Questions at the Surface of NATD1: What a Nanobody Needs There

The target is Protein NATD1, as found in amniotes, and its sequence here is: MAHSAAAAPLGALEQGCPIRVEHDRRRRQFTVRLNGCHDRAVLLYEYVGKRIVDLQHTEVPDAYRGRGIAKHLAKAALDFVVEEDLRAHLTCWYIQKYVKENPLPQYLERLQP
The binder is a nanobody of 120 residues, and it starts as: QVQLQESGGGLVQAGGSLRLSCAASGSISFILSMGWYRQAPGKQRELLASIAGSGIIDYADSVKDRFTISRDNAKNTVYLQINSLKPEDTAVYYCNSAVRLSIGDREEYWGQGTQVTVSS

The two are predicted to dock like this:
């Protein structure tokens, strides 16, 4: 006798929500709000001088992993570096991985040695 | 709360050197960056040098051949070695630090400043 599997109602989770990255310049972070703003994923950075940013840390809650959220955060941060013509140091291992997998010339030419 | 205290300023002849110190004290969890600024009378505050917690350093072009920033993590202290001083380097020198305790908890602190006066 096969057991019937009932999927949890998807309405109890954030599904079908477009991933929207917000840039909080005062707090030096990129944020994706989750679960109606009760949870969030972040990418944290800090300026070094006026023209260098250190991309320091990416954090995605476990329940929301595997949905591409970290990729959206990394892309937003690197696009910010390109838009503002900054130099970037990649302290965060995920962003290092992202650039290795997406080696766009406009990103690579702005990496701090 | 974090407090920053600068020291090492004073009167020095042109061509001389000083070593400025900025000691951080208080409830210190993570220092994200520390930097040195100066402000001469009637002028805007000028960023001179920055060091991130990761060790990445940046200098303003105007000083990069003469000034050196360094850090002693055991003492929570950052230094600015200022060499080949000129009268136009006369200013109050300030230390600044950014810290983060948790996500969304970024704060900046400033020291009171230390006067550097360079005579001809």
């Amino acid at each position: 006798m096969a057991h019937s599997a009932a999927a949890a109602p998807l309405g109890a989770l954030e599904q079908g929500c477009p991933i929207r990255v917000e840039h909080d310049r005062r707090r030096r972070q990129f944020t994706v709000r989750l679960n109606g703003c009760h949870d969030r994923a972040v990418l944290l950075y800090e300026y070094v001088g006026k023209r260098i940013v250190d991309l320091q840390h990416t954090e995605v809650p476990d329940a929301y992993r595997g949905r591409g959220i970290a990729k959206h955060l990394a892309k937003a941060a690197l696009d910010f570096v390109v838009e503002e013509d900054l130099r970037a140091h990649l302290t965060c291992w995920y962003i290092q991985k992202y650039v290795k997998e997406n080696p766009l010339p406009q990103y690579l030419e702005r990496l701090q040695p | 709360q974090v407090q920053l205290q600068e020291s090492g300023g004073g009167l020095v002849q042109a061509g001389g050197s000083l070593r400025l110190s900025c000691a951080a004290s208080g409830s210190i969890s993570f220092i994200l960056s520390m930097g040195w600024y100066r402000q001469a009378p009637g002028k805007q505050r000028e960023l001179l040098a920055s060091i991130a917690g990761s060790g990445i350093i940046d200098y303003a072009d105007s000083v990069k051949d003469r000034f050196t920033i360094s850090r002693d993590n055991a003492k929570n202290t950052v230094y600015l070695q200022i060499n080949s001083l000129k009268p136009e380097d006369t200013a109050v020198y300030y230390c600044n630090s950014a810290v983060r305790l948790s996500i969304g908890d970024r704060e900046e602190y400033w020291g009171q400043g230390t006067q550097v006066t360079v005579s001809s």

Where on the target are we? The site is mostly strand: Arg28, Arg40, Val42, Leu44, Tyr45, Glu46, Val48, Ile52, Asp54, Gln56, His57, Glu59 and His89, with Arg26, Arg27, Gly49, Thr91 and Gln112 from the loops. Notice the mixture: a cluster of arginines, several acids, and greasy patches around Leu44 and Val48. Three binder loops face it, and numbers simply count along each chain. Every structure and every effect discussed here is computed by a model, and none has been confirmed by experiment. Each mutant is compared with the parent sequence, meaning the best design so far, which at first is the starting nanobody.

If arginine 100 to leucine and glutamate 108 to aspartate were the only differences from the parent sequence, would predicted binding remain the same? Both sit in the third loop. Arg100 hydrogen-bonds to the target's Gln29 and to the backbone of its Arg27, and packs on its Leu44; Glu108 has no steady contact. No, it would decrease, by a large margin. The model finds no confident placement for this mutant, so there are no new contacts to read. A likely factor is that leucine's side chain cannot hydrogen-bond, though the two mutations are not separated.

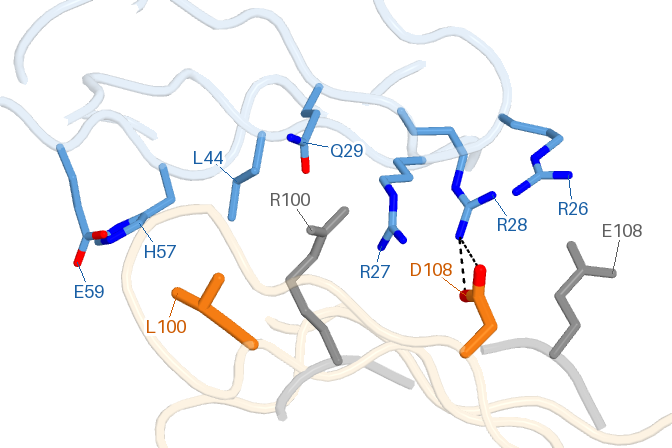
Arginine 100 to leucine and glutamate 108 to aspartate, near target residues Arg27, Gln29 and Leu44, with the old side chains gray, the new ones orange and the target blue. In every panel, a dashed line is a polar contact in that particular model; the discussion ignores those that don't recur across predictions.

I'd be much obliged if you could tell me whether isoleucine 56 to histidine with arginine 106 to glutamate improves this binder's predicted affinity. Ile56, in the second loop, packs on the target's Val48 and His89. Arg106, in the third, makes a salt bridge with the target's Glu46 while lying near Arg27 and Arg28. No, predicted affinity drops steeply, and the pose is not confident. Glutamate reverses the charge, so it would probably repel Glu46, but histidine 56 may share the blame.

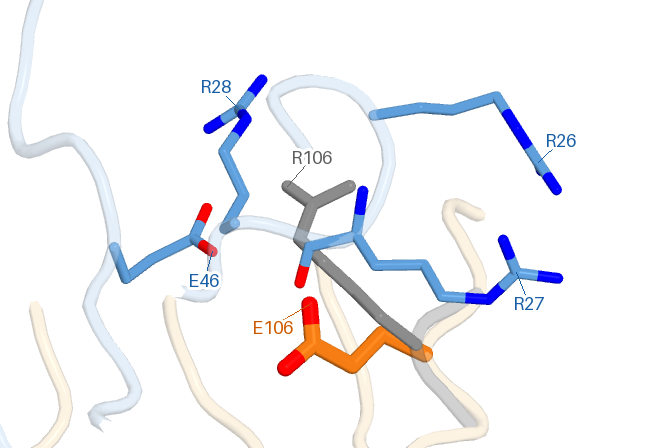
Arginine 106 to glutamate, laid onto the earlier pose beside target residues Arg27, Arg28 and Glu46.

Does serine 50 to alanine, together with arginine 106 to lysine, do anything to predicted binding at all? Ser50, in the second loop, packs on the target's Val48 and hydrogen-bonds to the backbone of Gly49. Arg106 holds the salt bridge we have just met. Yes, the pair weakens it, plainly though not drastically. Lys106 keeps the bridge to Glu46 and gains hydrogen bonds to the backbone of Arg27, Arg28 and Tyr45. Ala50, however, has only slight contact with Val48 and Gly49, and Arg100 loses its hold on Arg27 and Leu44. Perhaps the missing hydroxyl at 50 matters, but the pair cannot tell us.

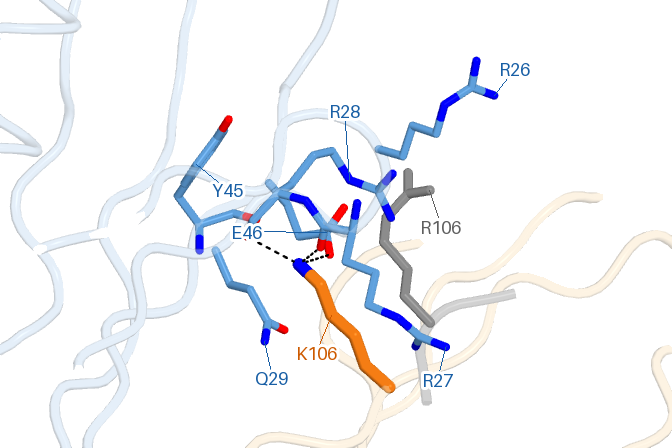
Arginine 106 to lysine, with target residues Arg27, Arg28, Tyr45 and Glu46.

Say whether alanine 98 to serine plus arginine 100 to leucine hurts or helps the predicted binding. Ala98, in the third loop, only grazes the target's Glu46; Arg100 still bonds to Gln29 and the backbone of Arg27. It hurts, and severely. Again the model cannot place the mutant with confidence. The loss of a charged, hydrogen-bonding side chain at 100 is a reasonable suspect, with serine 98 untested on its own.

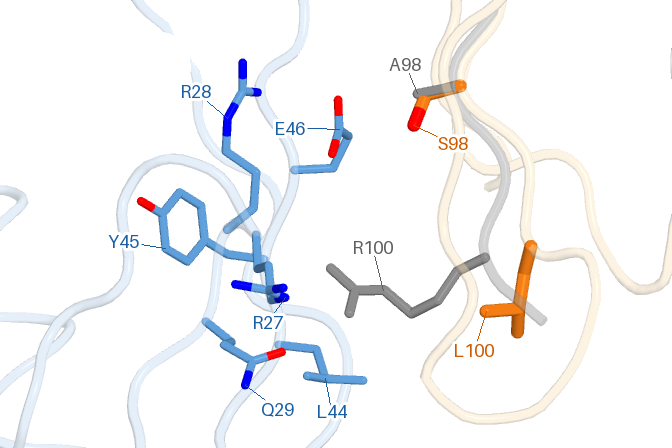
Alanine 98 to serine and arginine 100 to leucine, laid onto the earlier pose near target residues Arg27, Gln29, Leu44 and Glu46.

Is the double mutation isoleucine 56 to glycine and alanine 98 to glutamate expected to increase the affinity of the binder for the target? Ile56 packs on the target's Val48 and His89, and Ala98 lies close to Glu46. No; a large decrease is expected, with no trustworthy pose. Glycine has no side chain to cover Val48, and glutamate 98 would bring a negative charge towards Glu46. Either could plausibly be costly, and this mutant does not say which is.

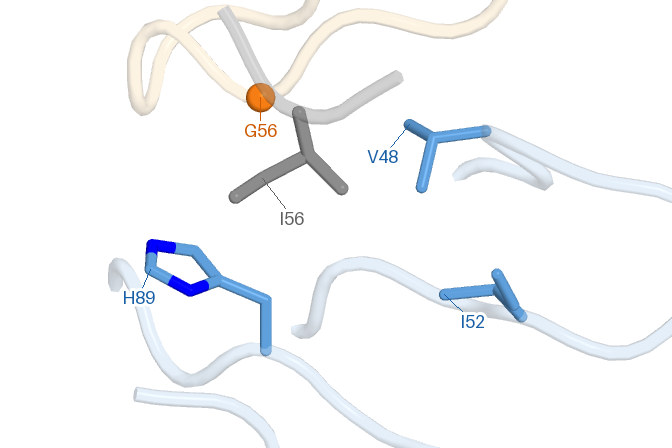
Isoleucine 56 to glycine, facing target residues Val48, Ile52 and His89.

I'd be very thankful if you could tell me whether the mutant with serine 33 to tyrosine and isoleucine 103 to serine loses or gains predicted affinity relative to the parent sequence. Ser33, in the first loop, makes slight contact with the target's Glu46. Ile103, in the third, packs on Val42 and Glu59 and hydrogen-bonds through its backbone to Arg40. It loses a great deal, and its placement is uncertain. Tyrosine is much bulkier than serine, and serine 103 is smaller and more polar than isoleucine; one or both may disturb the fit.

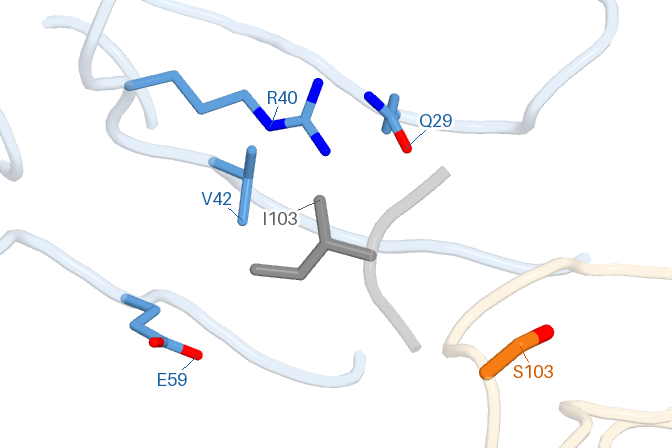
Isoleucine 103 to serine, laid onto the earlier pose near target residues Arg40, Val42 and Glu59.

If leucine 32 to tyrosine and isoleucine 103 to asparagine were the only differences from the parent sequence, would predicted binding remain the same? Leu32, in the first loop, lightly touches the target's Glu46 and Gln56, while Ile103 packs as before. Yes, it would remain about the same. Tyr32 now packs on Leu44 and Glu46, with a backbone hydrogen bond to Gln56. Asn103 keeps its backbone bond to Arg40 but loses the packing. Tyrosine's larger ring may offset what asparagine gives up. Since nothing improves, the parent sequence stands.

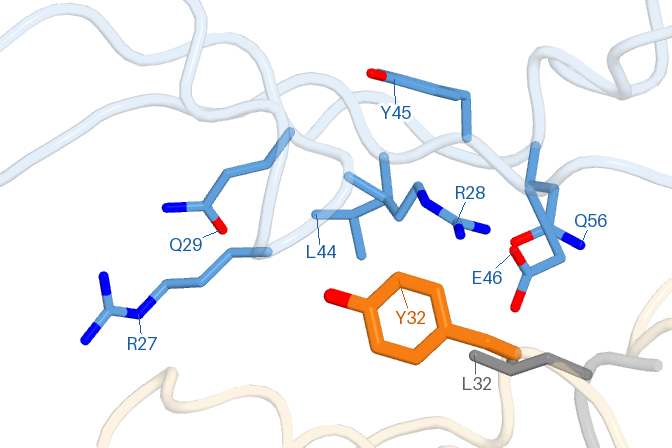
Leucine 32 to tyrosine, beside target residues Leu44, Glu46 and Gln56.

I'd be much obliged if you could tell me whether arginine 100 to asparagine with glycine 104 to glutamate improves the predicted affinity. Arg100 has its bonds to the target's Arg27 and Gln29; Gly104 hydrogen-bonds through its own backbone to Arg27. No, predicted affinity falls far, and no confident pose emerges. Asparagine is shorter and uncharged, and glutamate puts a bulky side chain where there was none. Both are plausible causes, still tangled together.

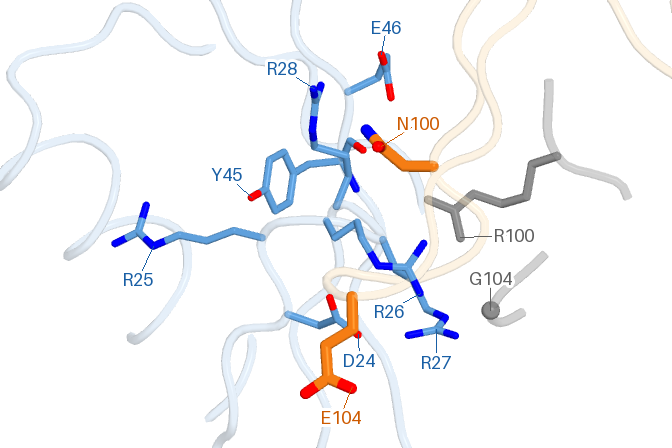
Arginine 100 to asparagine and glycine 104 to glutamate, laid onto the earlier pose near target residues Arg27, Arg28 and Glu46.

Does leucine 32 to phenylalanine, along with alanine 98 to threonine, do anything to predicted binding? In the parent sequence both residues touch the target only lightly, Leu32 at Glu46 and Gln56, Ala98 at Glu46. Yes, it weakens it, and heavily. The model offers no reliable pose, and such light contacts do not explain so large a loss. Extra bulk at 98 is one possibility.

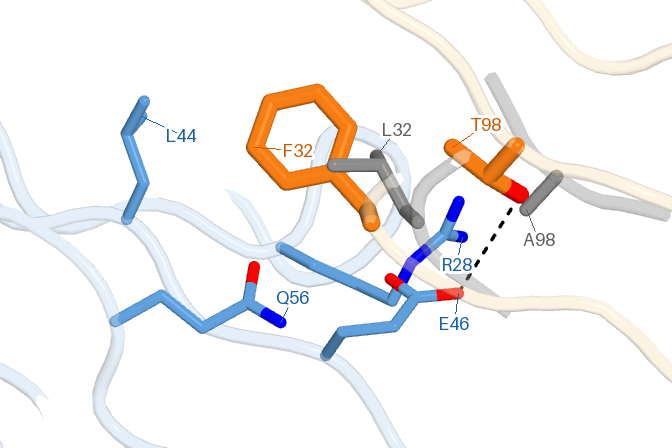
Leucine 32 to phenylalanine and alanine 98 to threonine, near target residues Leu44, Glu46 and Gln56.

Say whether isoleucine 51 to serine and isoleucine 57 to threonine, both in the second loop, hurt or help predicted binding. Ile51 has no steady contact with the target, and Ile57 just brushes Val48. They help, by a plain margin. Yet the contacts at both positions are unchanged, so the interface does not explain the gain. Both mutations are carried forward, and the parent sequence now has Ser51 and Thr57.

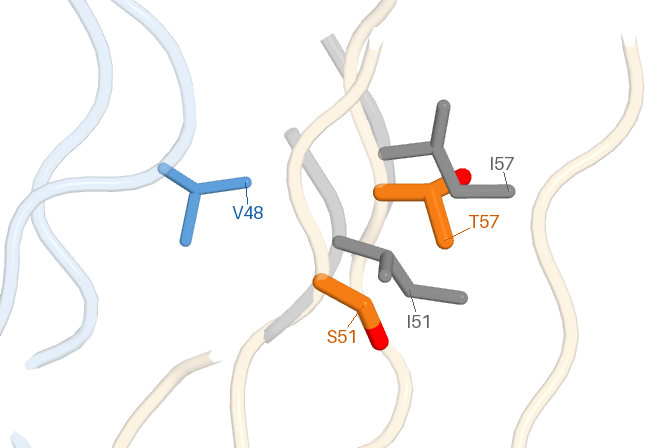
Isoleucine 51 to serine and isoleucine 57 to threonine, with target residue Val48.

Is leucine 32 to arginine, combined with isoleucine 103 to leucine, expected to increase the affinity of the binder for the target? In this parent, Leu32 packs on the target's Glu46 and makes a backbone hydrogen bond to Gln56; Ile103 packs on Val42 and Glu59. Yes, a large increase is expected. Arg32 forms a salt bridge with Glu46, packs on Leu44, and hydrogen-bonds to the backbone of Arg27, Arg28 and Tyr45. Leu103 has no steady contact, while Arg100 turns to a salt bridge with Glu59. The likely reason is positive charge meeting the target's acids, though leucine 103 came along too. The parent sequence now carries Arg32 and Leu103 as well.

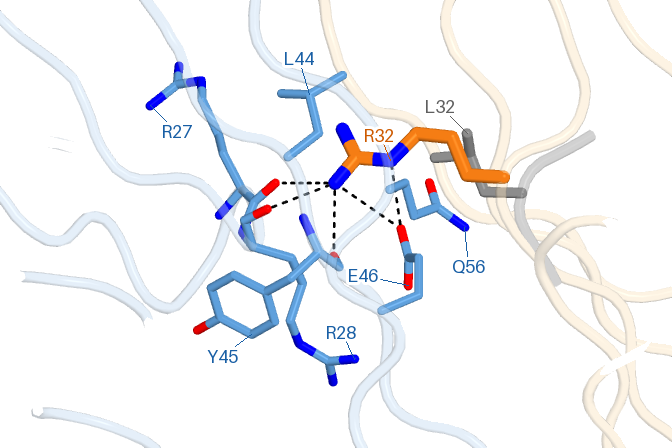
Leucine 32 to arginine, among target residues Arg27, Arg28, Leu44, Tyr45, Glu46 and Gln56.

I'd be very thankful if you could tell me whether the mutant with phenylalanine 30 to tyrosine and aspartate 58 to leucine loses or gains predicted affinity. Phe30, in the first loop, skims the target's Leu44 and Gln56. Asp58, in the second, packs on Val48, Gly49 and Ile52. It loses, by a large margin. Tyr30 does pack on Leu44 and His57, but Leu58 barely reaches Val48, and Ser50 loses its contacts with Val48 and Gly49. The second loop's weaker grip probably outweighs the new tyrosine contacts.

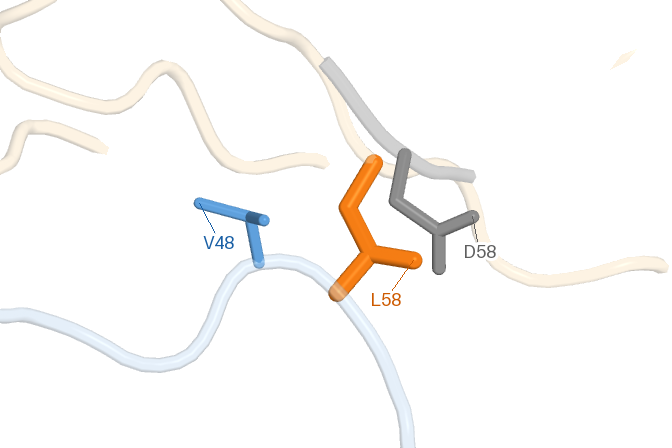
Aspartate 58 to leucine, with the old binder laid onto the new pose at target residue Val48.

If arginine 32 to leucine and arginine 100 to leucine were the only differences from the parent sequence, would predicted binding remain the same? Arg32 bridges to the target's Glu46 and Arg100 to its Glu59. No, it would decrease greatly, with the pose no longer confident. Two positive charges facing two acids are gone, which probably matters, though the share of each is unknown.

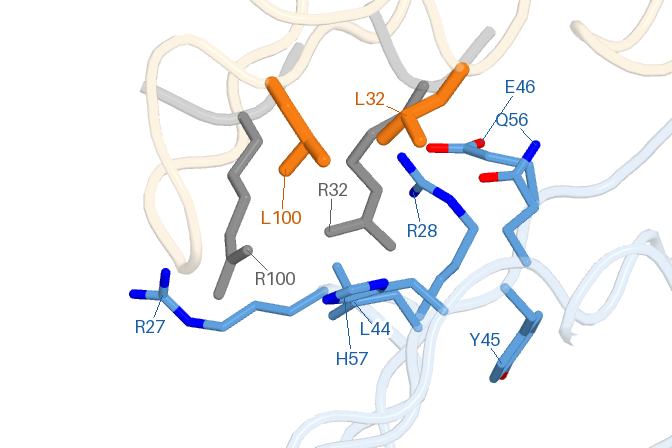
Arginine 32 to leucine and arginine 100 to leucine, near target residues Leu44, Glu46 and Gln56.

I'd be much obliged if you could tell me whether phenylalanine 30 to tyrosine with arginine 32 to histidine improves predicted affinity. Phe30 has its light contacts with the target's Leu44 and Gln56; Arg32 has its salt bridge and its backbone-directed hydrogen bonds. No, affinity drops sharply in the prediction, and no firm pose is found. Histidine is smaller than arginine and usually mostly uncharged at neutral pH, so it may replace the salt bridge poorly. Tyrosine 30 remains a second suspect.

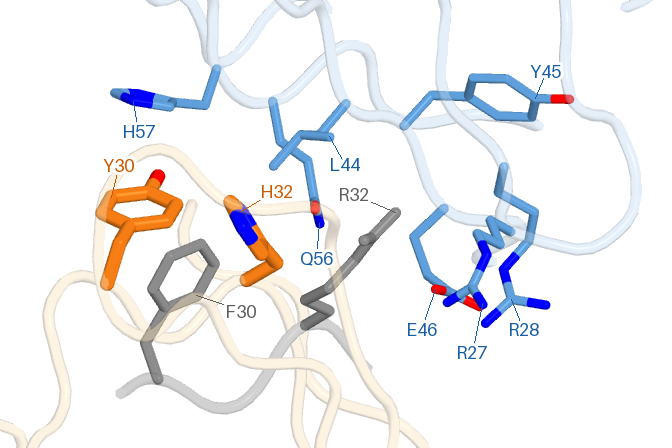
Phenylalanine 30 to tyrosine and arginine 32 to histidine, near target residues Leu44, Glu46, Gln56 and His57.

Does phenylalanine 30 to serine, taken with isoleucine 56 to proline, do anything to predicted binding? Phe30 is as before, and Ile56 now packs on the target's Val48, Asp54 and His89. Yes, it weakens it, again by a wide margin and without a confident pose. Serine gives up an aromatic ring and proline is more rigid than isoleucine, so either change might upset the fit.

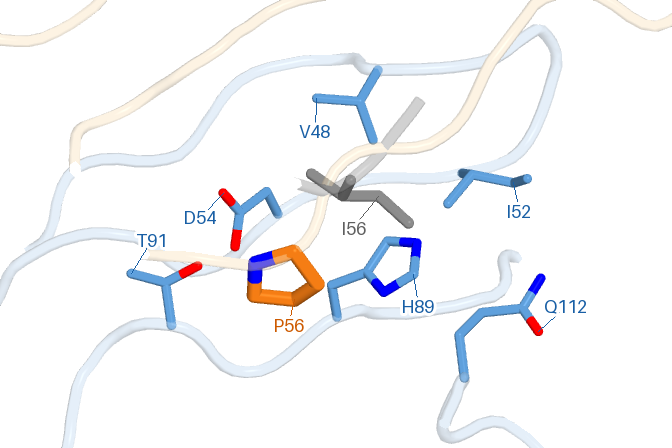
Isoleucine 56 to proline, facing target residues Val48, Asp54 and His89.

Say whether arginine 100 to lysine and leucine 103 to lysine hurt or help the predicted binding. Arg100 packs on the target's Leu44 and bridges to Glu59; Leu103 has no steady contact. They hurt, badly. Lys100 keeps its positive charge but only grazes Leu44, with no bridge to Glu59, and Gly53 loses its backbone hydrogen bond to the target's Asp54. Lys103 still touches nothing steadily. Charge alone, it seems, may not be enough at 100.

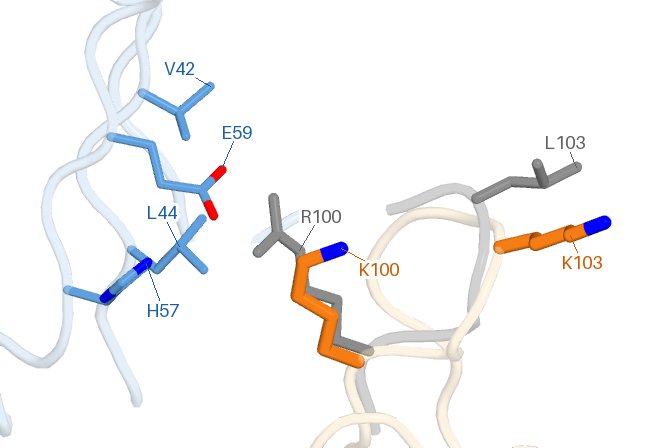
Arginine 100 to lysine and leucine 103 to lysine, near target residues Val42, Leu44 and Glu59.

Is isoleucine 56 to glutamine plus aspartate 58 to arginine expected to increase the affinity of the binder for the target? Ile56 packs on the target's Val48, Asp54 and His89, and Asp58 on Val48, Gly49 and Ile52. No; a large decrease is expected, and the placement is not confident. Glutamine is more polar than isoleucine, and arginine is longer than aspartate and opposite in charge. Both probably suit this patch poorly.

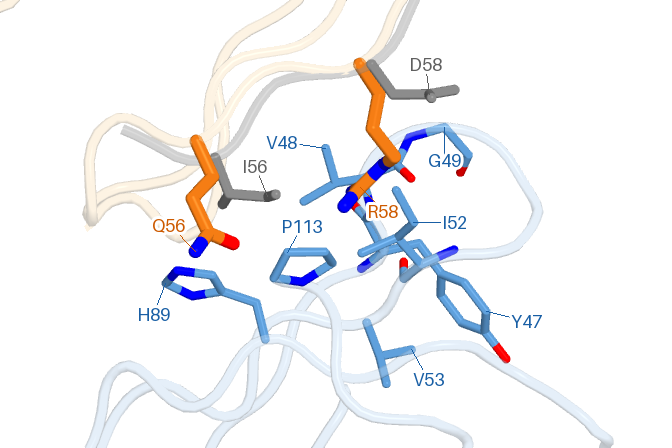
Isoleucine 56 to glutamine and aspartate 58 to arginine, laid onto the earlier pose near target residues Val48, Gly49, Ile52 and His89.

So which sequence do we end with? The overall best is the parent with Arg32, Ser51, Thr57 and Leu103, predicted to bind far better than the start, in a pose of moderate confidence: QVQLQESGGGLVQAGGSLRLSCAASGSISFIRSMGWYRQAPGKQRELLASSAGSGITDYADSVKDRFTISRDNAKNTVYLQINSLKPEDTAVYYCNSAVRLSLGDREEYWGQGTQVTVSS

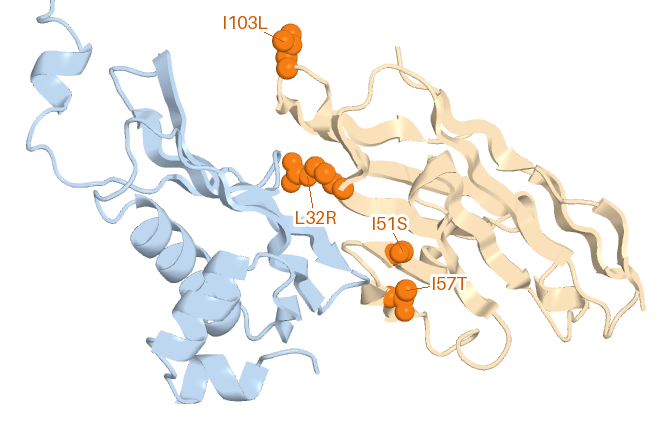
The whole final complex, target pale blue and binder pale orange, with the side chains that differ from the start as orange spheres.

What, then, does this target want from a binder? The predictions favor positive charge against its acids: arginine at 32 and 106 for Glu46, and at 100 for Glu59. Every replacement tried at 100, even lysine, accompanies a large loss. At 106 lysine keeps the bridge, while glutamate appears in a mutant that falls much further. In the second loop, they favor isoleucine at 56 to cover Val48 and His89, with aspartate at 58 and serine at 50 beside it. Polar, tiny or rigid substitutes at 56 all coincide with large losses, as do leucine and arginine at 58.

Small residues at 98 and 104, and phenylalanine at 30, also look worth keeping. Position 103 is less clear: leucine is in the best design and asparagine is in a neutral pair, but serine and lysine appear in poor ones. Serine 51 and threonine 57 help as a pair, for reasons the contacts do not show. What the predictions warn against is acid near Glu46, loss of the arginines, and disturbance around Val48. Because every mutant changes two residues at once, treat each of these as a strong hint to test singly, not as a settled rule.